The site on the DUF1573 domain-containing protein from Flavobacterium set a problem of mixed chemistry. Its strands offered many short, polar threonines and a cluster of basic side chains, while the loops beside them carried an acidic residue and polar ones. A binder had to supply acids for the basic patch without crowding the target's own acid, and small apolar contacts for the threonines. All structures and binding outcomes described here were computed, not measured, so whether any design really binds is unknown.

Target sequence: MNFAQSGAKIEFLNKDNTIDFGTIFKEKDSGIRFFEFRNTGDLPLIISNVQSTCSCMVFSKPTEPILPGKTGKIEVKYNLTQGTIRKTITVESNAINYDNGKIPLKVKGEVIK

Starting binder, a 70-residue minibinder: SEMTRAEYIKKLLELIRRYLDKLRENQQGGGQSSQDLEILKLQIEDTLDEFRDWYRKNFGEDAEEEEQQS

Predicted complex (target, then binder):
């Protein structure tokens, strides 16, 4: 007997919950990427916060609930400086498939001049 | 607008305090969230990296170690 828990659920379409910038040139790349996700639950999904430990990124998140079965995206604008990109982004939500609705996402890459 | 040395230390101490508090909660059997611990660990690691980079930028000025008059 299968019991499905009612609620919002989030599944990111990015492989391994990661944006890989690859190797990019600072002056040739906008630094803008998207985490795309789907509400795989049966209640509206709300993204309440997106944060990192540094001011090296600016985020844009949906302000409206994501209805069941619908997709959304989080824009990440990384302030590119020469060197390694390796950071964790924390998404806060009402999703029930993550503990306390918190999802760790990663960005990686290398910025060359 | 960059953080100071004291601000980095305060941030690290607060993250570590939150980590220890969450660890105690999990040991009581009421905290089920290994995800919260992992996120705090990652935030501590990222903050340490940022502090290291900050130090190199601001106090890798060993080239500016002059005699006390300049």
């Amino acid at each position: 007997m299968n019991f499905a828990q009612s609620g919002a659920k989030i599944e990111f379409l990015n492989k391994d919950n990661t944006i890989d910038f690859g190797t990019i040139f600072k002056e040739k790349d906008s630094g803008i990427r998207f985490f795309e996700f789907r509400n795989t639950g049966d209640l509206p999904l709300i993204i309440s916060n997106v944060q990192s430990t540094c001011s090296c990124m600016v985020f844009s998140k949906p302000t409206e609930p994501i209805l069941p079965g619908k997709t959304g995206k989080i824009e990440v604008k990384y302030n590119l400086t020469q060197g390694t990109i390796r950071k964790t982004i924390t998404v806060e939500s009402n999703a029930i498939n993550y503990d306390n609705g918190k999802i760790p996402l990663k960005v990686k890459g290398e910025v060359i001049k | 607008s960059e953080m100071t040395r004291a601000e980095y230390i305060k941030k690290l101490l607060e993250l570590i305090r939150r980590y220890l508090d969450k660890l105690r909660e999990n040991q009581q059997g009421g905290g089920q969230s290994s995800q919260d611990l992992e996120i705090l660990k990652l935030q501590i690691e990222d903050t340490l990296d940022e502090f290291r980079d900050w130090y190199r930028k601001n106090f890798g000025e060993d080239a500016e170690e002059e005699e006390q008059q300049s």

Helix 2 of the binder carried most of the starting interface. Asp49 and Glu50 formed salt bridges with the target's Arg86 and Lys87, respectively, and Asp46 hydrogen-bonded to the backbone of Thr88. Leu42 lay against Thr88, and Ile39 against Thr90, Lys102 and Pro104. Gln43 hydrogen-bonded to Thr90, Asp36 to Asn100, and Gln35 sat against Asp99 and Pro104. From helix 1, Lys11 reached the backbone of Thr53. This design was the first template.

### Step 1: Gln35→Glu/Asp46→Glu

With Gln35→Glu/Asp46→Glu, both on helix 2, the design scored far below the template in silico, and the template stayed. Gln35 had rested on the target's Asp99 and Pro104, and Asp46 on Thr53 and Lys87. The model no longer placed the binder with confidence. Glu35 probably brought a negative charge too close to Asp99; Glu46 kept its charge but was longer, and its share in the loss was unclear.

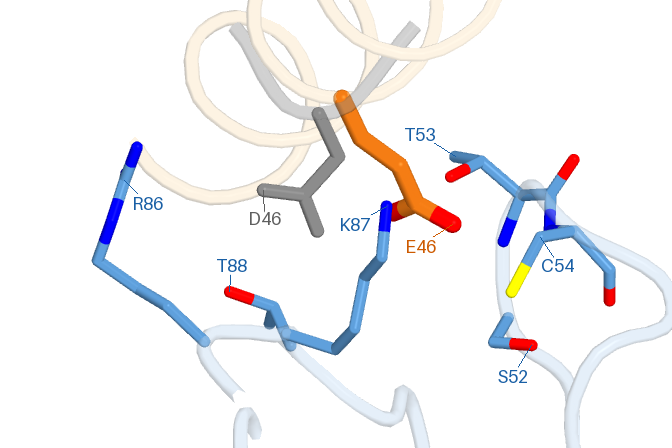
Binder replacement Asp46→Glu, with the old side chain in gray and the new one in orange, near target residues Thr53, Arg86, Lys87 and Thr88 in blue. In every panel, a dashed line is a polar contact in that particular model; the text follows the consensus of the predictions, so the two can differ.

### Step 2: Asp36→Trp/Glu50→Met

The replacement Asp36→Trp/Glu50→Met was expected to make a much weaker binder, so the template was kept. Asp36 had hydrogen-bonded to the target's Asn100, near one end of helix 2. Further along, Glu50 had paired with Lys87 and hydrogen-bonded to Thr53. No reliable placement survived. The likely cause was the loss of two acids from a site rich in basic residues, though the two changes could not be separated.

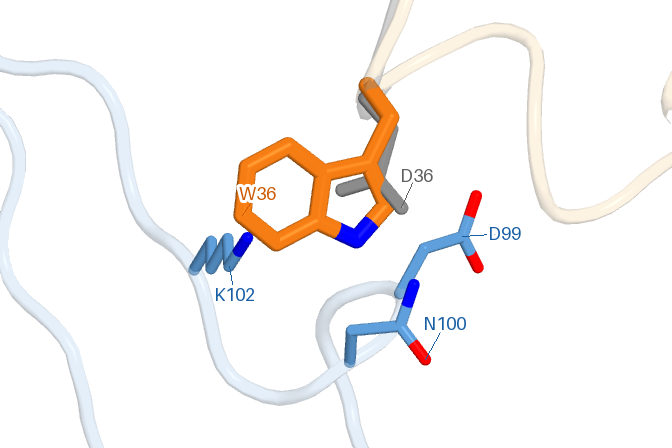
Binder replacement Asp36→Trp near target residues Asp99, Asn100 and Lys102.

### Step 3: Gln35→Arg/Leu42→Ala

For Gln35→Arg/Leu42→Ala, computed binding went down sharply, and neither replacement was carried forward. Gln35 had touched Asp99 and Pro104, and Leu42 had covered Thr88 on the target. Neither contact could be confirmed afterwards, because the pose became uncertain. Arg35 should have suited Asp99 by charge, so the smaller apolar surface of Ala42 was the more plausible weakness.

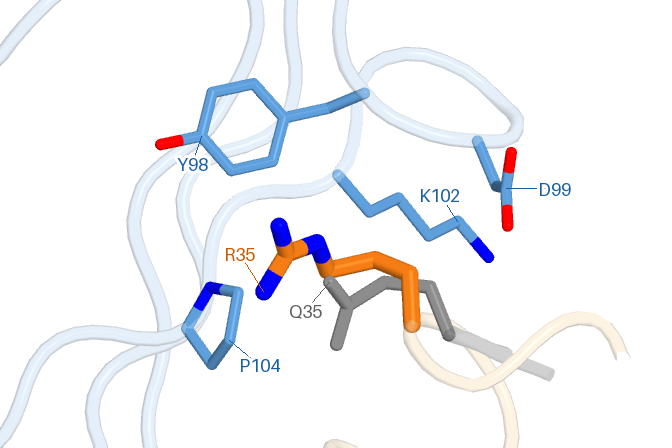
Binder replacement Gln35→Arg near target residues Tyr98, Asp99, Lys102 and Pro104.

### Step 4: Asp36→Asn/Gln43→Lys

Asp36→Asn/Gln43→Lys underperformed the template in silico by a wide margin, and the template was unchanged. Asp36 had bonded to the target's Asn100, while Gln43, mid-helix, had touched Thr53 and hydrogen-bonded to Thr90. The model lost confidence in how the binder sat. Lys43 perhaps put a charge where a neutral polar group had fitted. Asn36 could in principle still have hydrogen-bonded, so the old contacts did not fully explain the size of the drop.

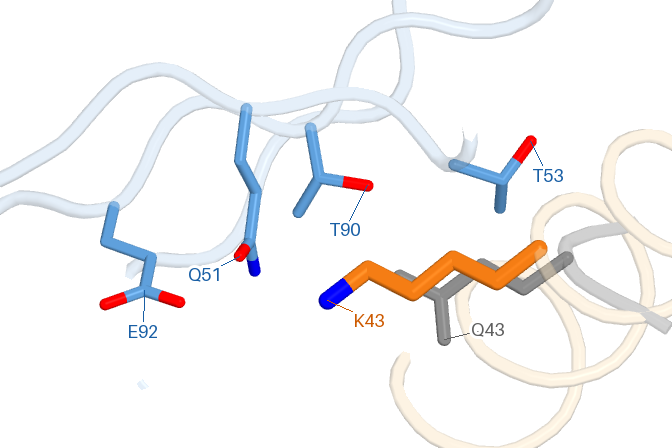
Binder replacement Gln43→Lys near target residues Gln51, Thr53, Thr90 and Glu92.

### Step 5: Lys22→Pro/Glu50→Ala

Once Lys22→Pro/Glu50→Ala was in place, the modelled interface deteriorated badly, and the template stood. Lys22, on helix 1, had made only marginal contact with the target's Asn100. Glu50 had held Lys87 through a salt bridge and had also met Thr53 and Cys54. The binder's position was no longer predicted reliably. Proline tends to disrupt a helix and alanine could not replace the lost acid, so either change may have been responsible.

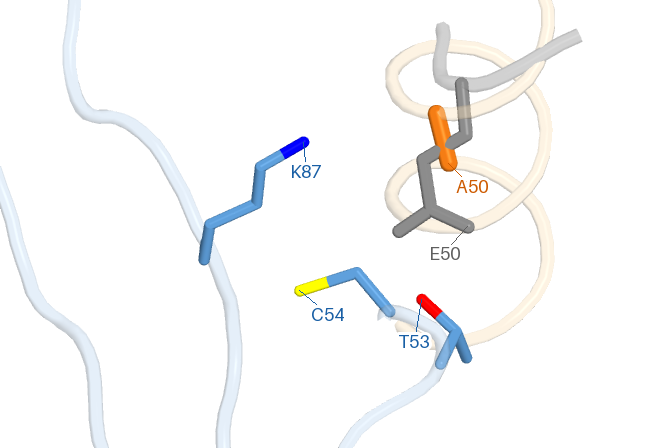
Binder replacement Glu50→Ala near target residues Thr53, Cys54 and Lys87.

### Step 6: Asn26→Ser/Asp49→Glu/Asp53→Ala

The replacement Asn26→Ser/Asp49→Glu/Asp53→Ala gave a design that scored above the template in computed binding, and all three changes were carried forward. The binder shifted on the target. Glu49 now lay along Arg86, which Asp49 had met through a salt bridge, and Ala53 touched Thr84, where Asp53 had made no steady contact. Residue 26 had none before or after.

Elsewhere, Asp36 exchanged its bond with Asn100 for a salt bridge with Lys102. Gln35 left Pro104 and hydrogen-bonded to the backbone of Lys102, Gln43 did the same with the backbone of Thr88, and Ile39 lost its firm contact with Thr90. The new acid–base pair at Lys102 probably helped, but the gain belonged to the three replacements together.

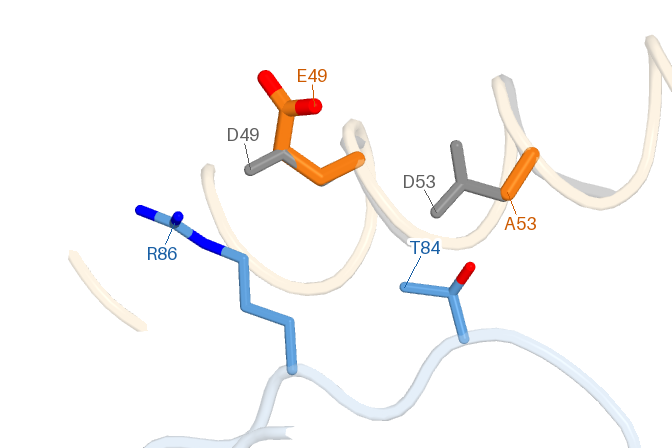
Binder replacements Asp49→Glu and Asp53→Ala near target residues Thr84 and Arg86.

### Step 7: Leu42→Pro/Glu49→Arg

Leu42→Pro/Glu49→Arg was predicted to bind far more weakly than the new template, which was retained. Leu42 had covered the target's Thr88 from the middle of helix 2, and Glu49 had lain along Arg86. The modelled pose could no longer be trusted. Proline within the helix and a positive charge facing Arg86 were both plausible faults, and nothing separated them.

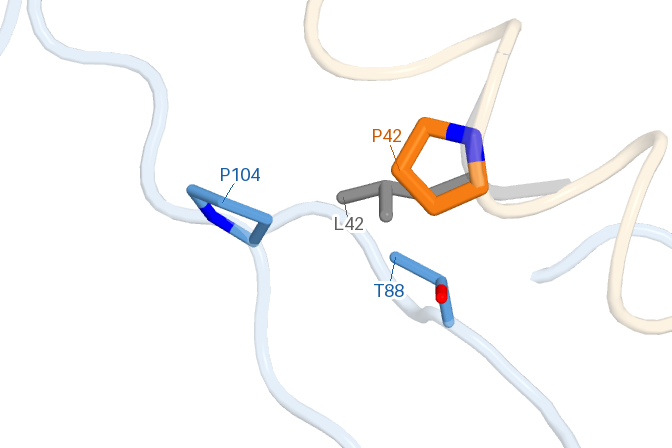
Binder replacement Leu42→Pro near target residues Thr88 and Pro104.

### Step 8: Asp36→Met/Glu50→Asp

With Asp36→Met/Glu50→Asp, the computed score fell far below that of the template, and both replacements were dropped. Asp36 had been paired with the target's Lys102. In the shifted pose, Glu50 had kept its salt bridge with Lys87 and added a hydrogen bond to the backbone of Arg86. The binder lost its well-defined placement. Met36 could not form a salt bridge, which probably hurt; Asp50 kept the charge on a shorter side chain.

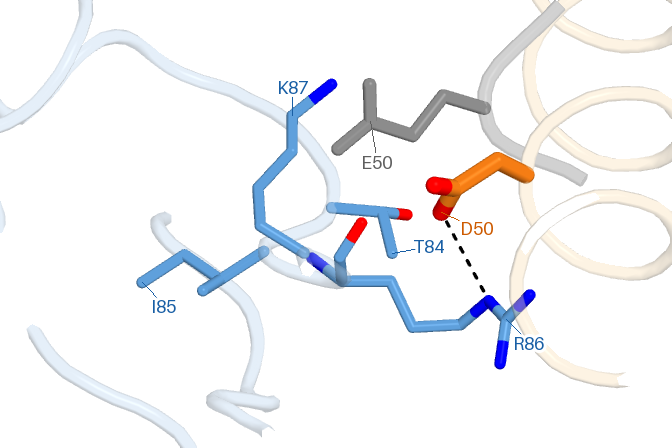
Binder replacement Glu50→Asp near target residues Thr84, Ile85, Arg86 and Lys87.

### Step 9: Ile39→Pro/Leu42→Ile/Ala53→Tyr

The triple replacement Ile39→Pro/Leu42→Ile/Ala53→Tyr led to a large fall in predicted binding, and the template was kept. All three positions faced the target from helix 2: Ile39 lightly at Thr90, Lys102 and Pro104, Leu42 at Thr88, and Ala53 at Thr84. Afterwards none had a dependable contact. Proline in the helix was the likeliest culprit, but the bulk of Tyr53 could also have contributed.

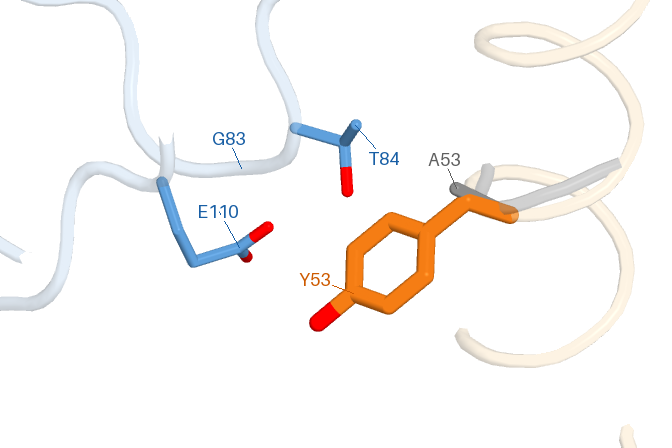
Binder replacement Ala53→Tyr near target residues Gly83, Thr84 and Glu110.

### Step 10: Leu15→Arg/Asp46→Ser

Leu15→Arg/Asp46→Ser was expected to be a much weaker binder, and the template remained. Leu15, on helix 1, had grazed the target's Thr53. Asp46 had done more, lying against Arg86 and Lys87 and hydrogen-bonding to Thr88 through both its backbone and its side chain. The model then failed to settle on a placement. Ser46 was polar but uncharged, so it probably suited the two basic residues less well.

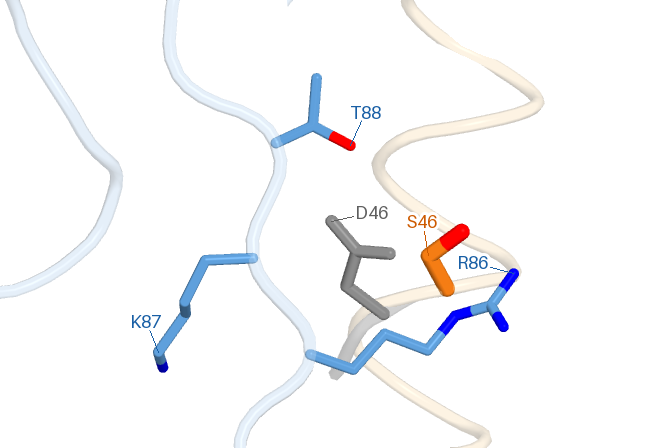
Binder replacement Asp46→Ser near target residues Arg86, Lys87 and Thr88.

### Step 11: Leu15→Tyr/Gln43→Asn

When Leu15→Tyr/Gln43→Asn was tried, the design dropped well below the template in silico, and neither change was kept. Leu15 had brushed Thr53 from helix 1; Gln43 had touched the same target residue from helix 2 and hydrogen-bonded to the backbone of Thr88. Confidence in the pose was lost. Asn43 was probably too short to keep that reach, while Tyr15 was a larger, aromatic group beside a small threonine.

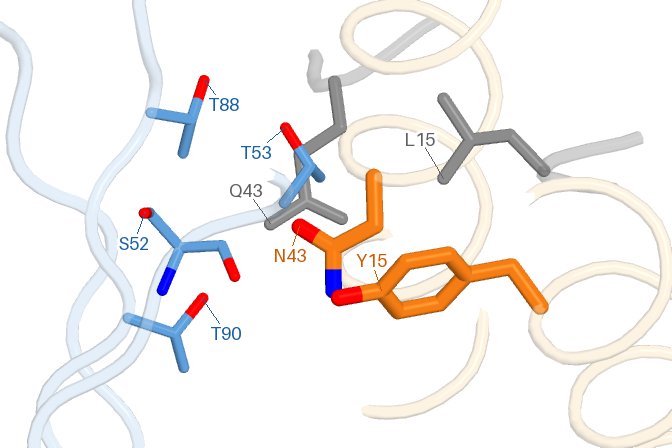
Binder replacements Leu15→Tyr and Gln43→Asn near target residues Ser52, Thr53, Thr88 and Thr90.

### Step 12: Lys57→Arg/Glu66→Ala

For Lys57→Arg/Glu66→Ala, computed binding went up, and the pair became part of the template. Near the far end of helix 2, Lys57 had only skimmed the target's Gln82. Arg57 made similarly light contact with Gln82, Gly83, Thr84 and Glu110. Residue 66, on helix 3, had no steady contact in either design. The positive Arg57 near Glu110 may have helped, but such light contacts explained the gain only in part.

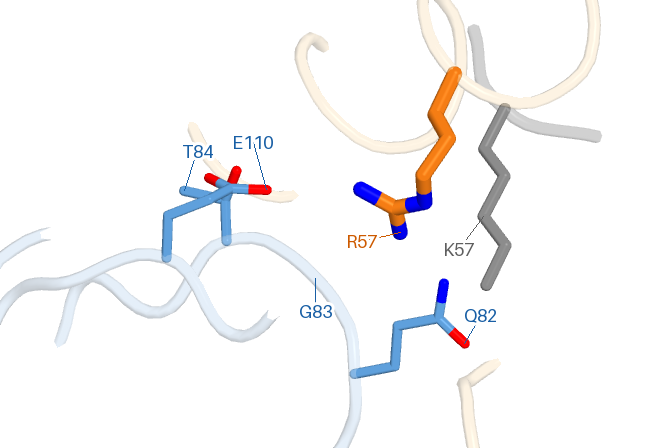
Binder replacement Lys57→Arg near target residues Gln82, Gly83, Thr84 and Glu110.

### Step 13: Lys11→Leu/Glu50→Arg

Lys11→Leu/Glu50→Arg made the modelled interface much worse, so the template did not change. Lys11 had hydrogen-bonded to the backbone of the target's Thr53, and Glu50 had served Arg86 and Lys87. No confident arrangement was left. Arg50 placed a positive charge beside two others, the likelier cause, although Leu11 also gave up a hydrogen bond.

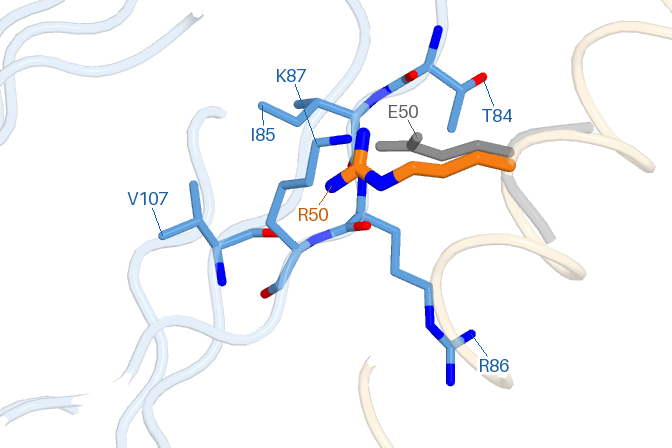
Binder replacement Glu50→Arg near target residues Thr84, Ile85, Arg86, Lys87 and Val107.

### Step 14: Lys11→Ala/Glu38→Lys

The replacement Lys11→Ala/Glu38→Lys outperformed the template in silico, and both changes were carried forward. Ala11 gave up the hydrogen bond to the backbone of Thr53 and had no steady contact with the target. Glu38 had made none, whereas Lys38 came lightly within reach of Asp99. That opposite charge probably helped, though the pair was not tested apart. At the least, the Lys11 bond was not essential to the predicted gain.

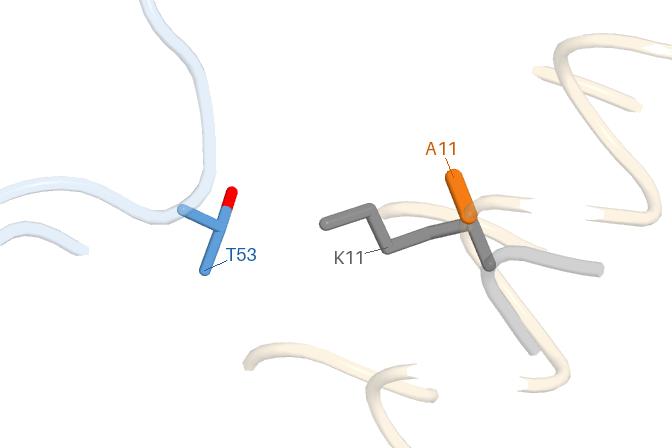
Binder replacement Lys11→Ala near target residue Thr53.

### Step 15: Arg56→Lys/Glu61→Ile

Arg56→Lys/Glu61→Ile left computed binding essentially level with the template, which was retained. Residue 56, late in helix 2, and residue 61, on helix 3, lacked steady contact with the target both before and after. Their distance from the interface probably explained the flat result.

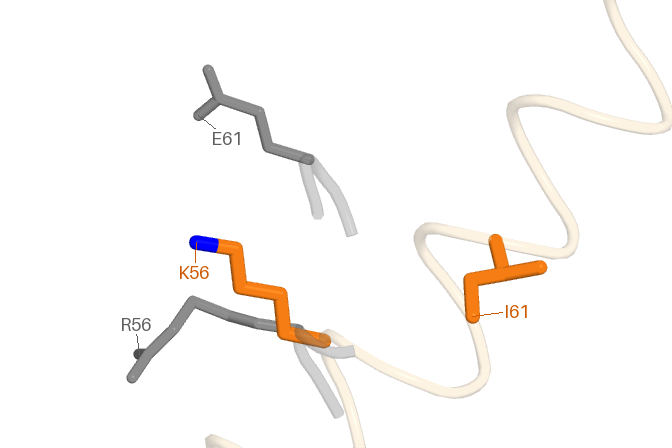
Binder replacements Arg56→Lys and Glu61→Ile, with no target residue close enough to be drawn.

### Step 16: Leu15→Thr/Lys38→Asn/Gln43→Leu

With Leu15→Thr/Lys38→Asn/Gln43→Leu, predicted binding was far poorer than the template's, and none of the three was kept. Leu15 had by then settled against the target's Thr53, Lys38 had lightly approached Asp99, and Gln43 had joined Thr53 and Thr88. The binder's placement became unreliable. Leu43 could not supply the side-chain hydrogen bond to the Thr88 backbone, a probable weakness, but the other two changes may have added to it.

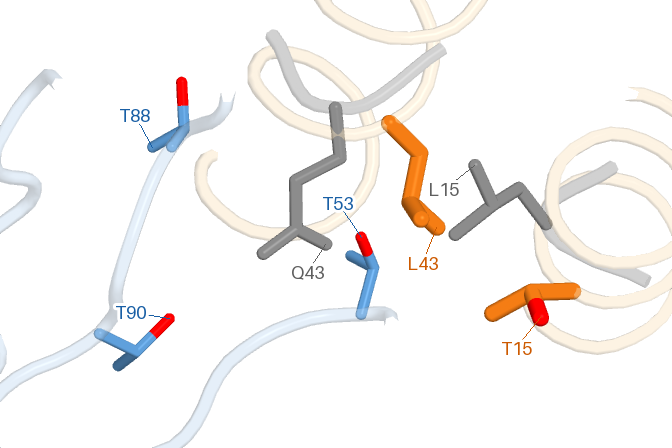
Binder replacements Leu15→Thr and Gln43→Leu near target residues Thr53, Thr88 and Thr90.

### The final design

The best design was the template set at Step 14, and it was predicted to be a far stronger binder than the starting one. It carried Lys11→Ala, Asn26→Ser, Glu38→Lys, Asp49→Glu, Asp53→Ala, Lys57→Arg and Glu66→Ala. In its confidently modelled interface, Gln32 also used its backbone to hydrogen-bond to the target's Asn100.

Final binder sequence: SEMTRAEYIKALLELIRRYLDKLRESQQGGGQSSQDLKILKLQIEDTLEEFRAWYRRNFGEDAEEAEQQS

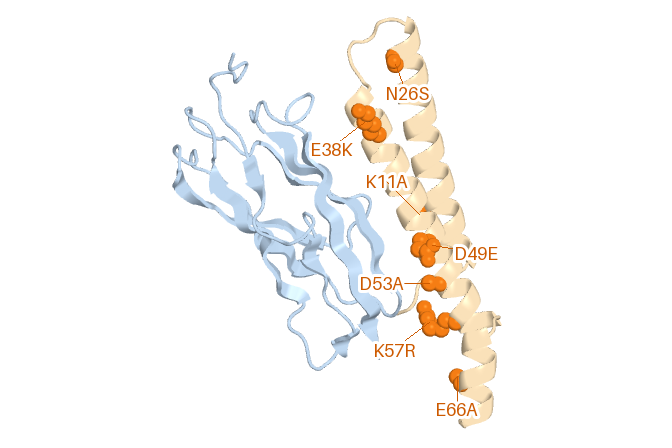
The whole final complex, with the target in pale blue, the binder in pale orange and the side chains that differ from the start as orange spheres.

### What this target wanted from a binder

The predictions favored an acidic stretch on helix 2 facing the target's basic residues: Asp36 for Lys102, Asp46 and Glu50 for Arg86 and Lys87, and Glu49 for Arg86. Every design that removed or reversed one of these charges fared far worse, as did those that only changed the length of residue 46 or 50. Between the acids, they favored leucine at 42 against Thr88, a neutral glutamine at 43 for the Thr88 backbone, and isoleucine at 39 near Pro104. Small Ala53 suited Thr84, and Leu15 suited Thr53.

Near Asp99, glutamine at 35 and lysine at 38 looked safest. Glutamate at 35 was a poor prospect, and arginine there did no better in its one trial. The predictions advised against proline within the helices and added positive charge near Arg86 and Lys87. Positions 56 and 61 seemed tolerant.

Every step changed at least two residues, so these preferences describe combinations and remain provisional for any single position.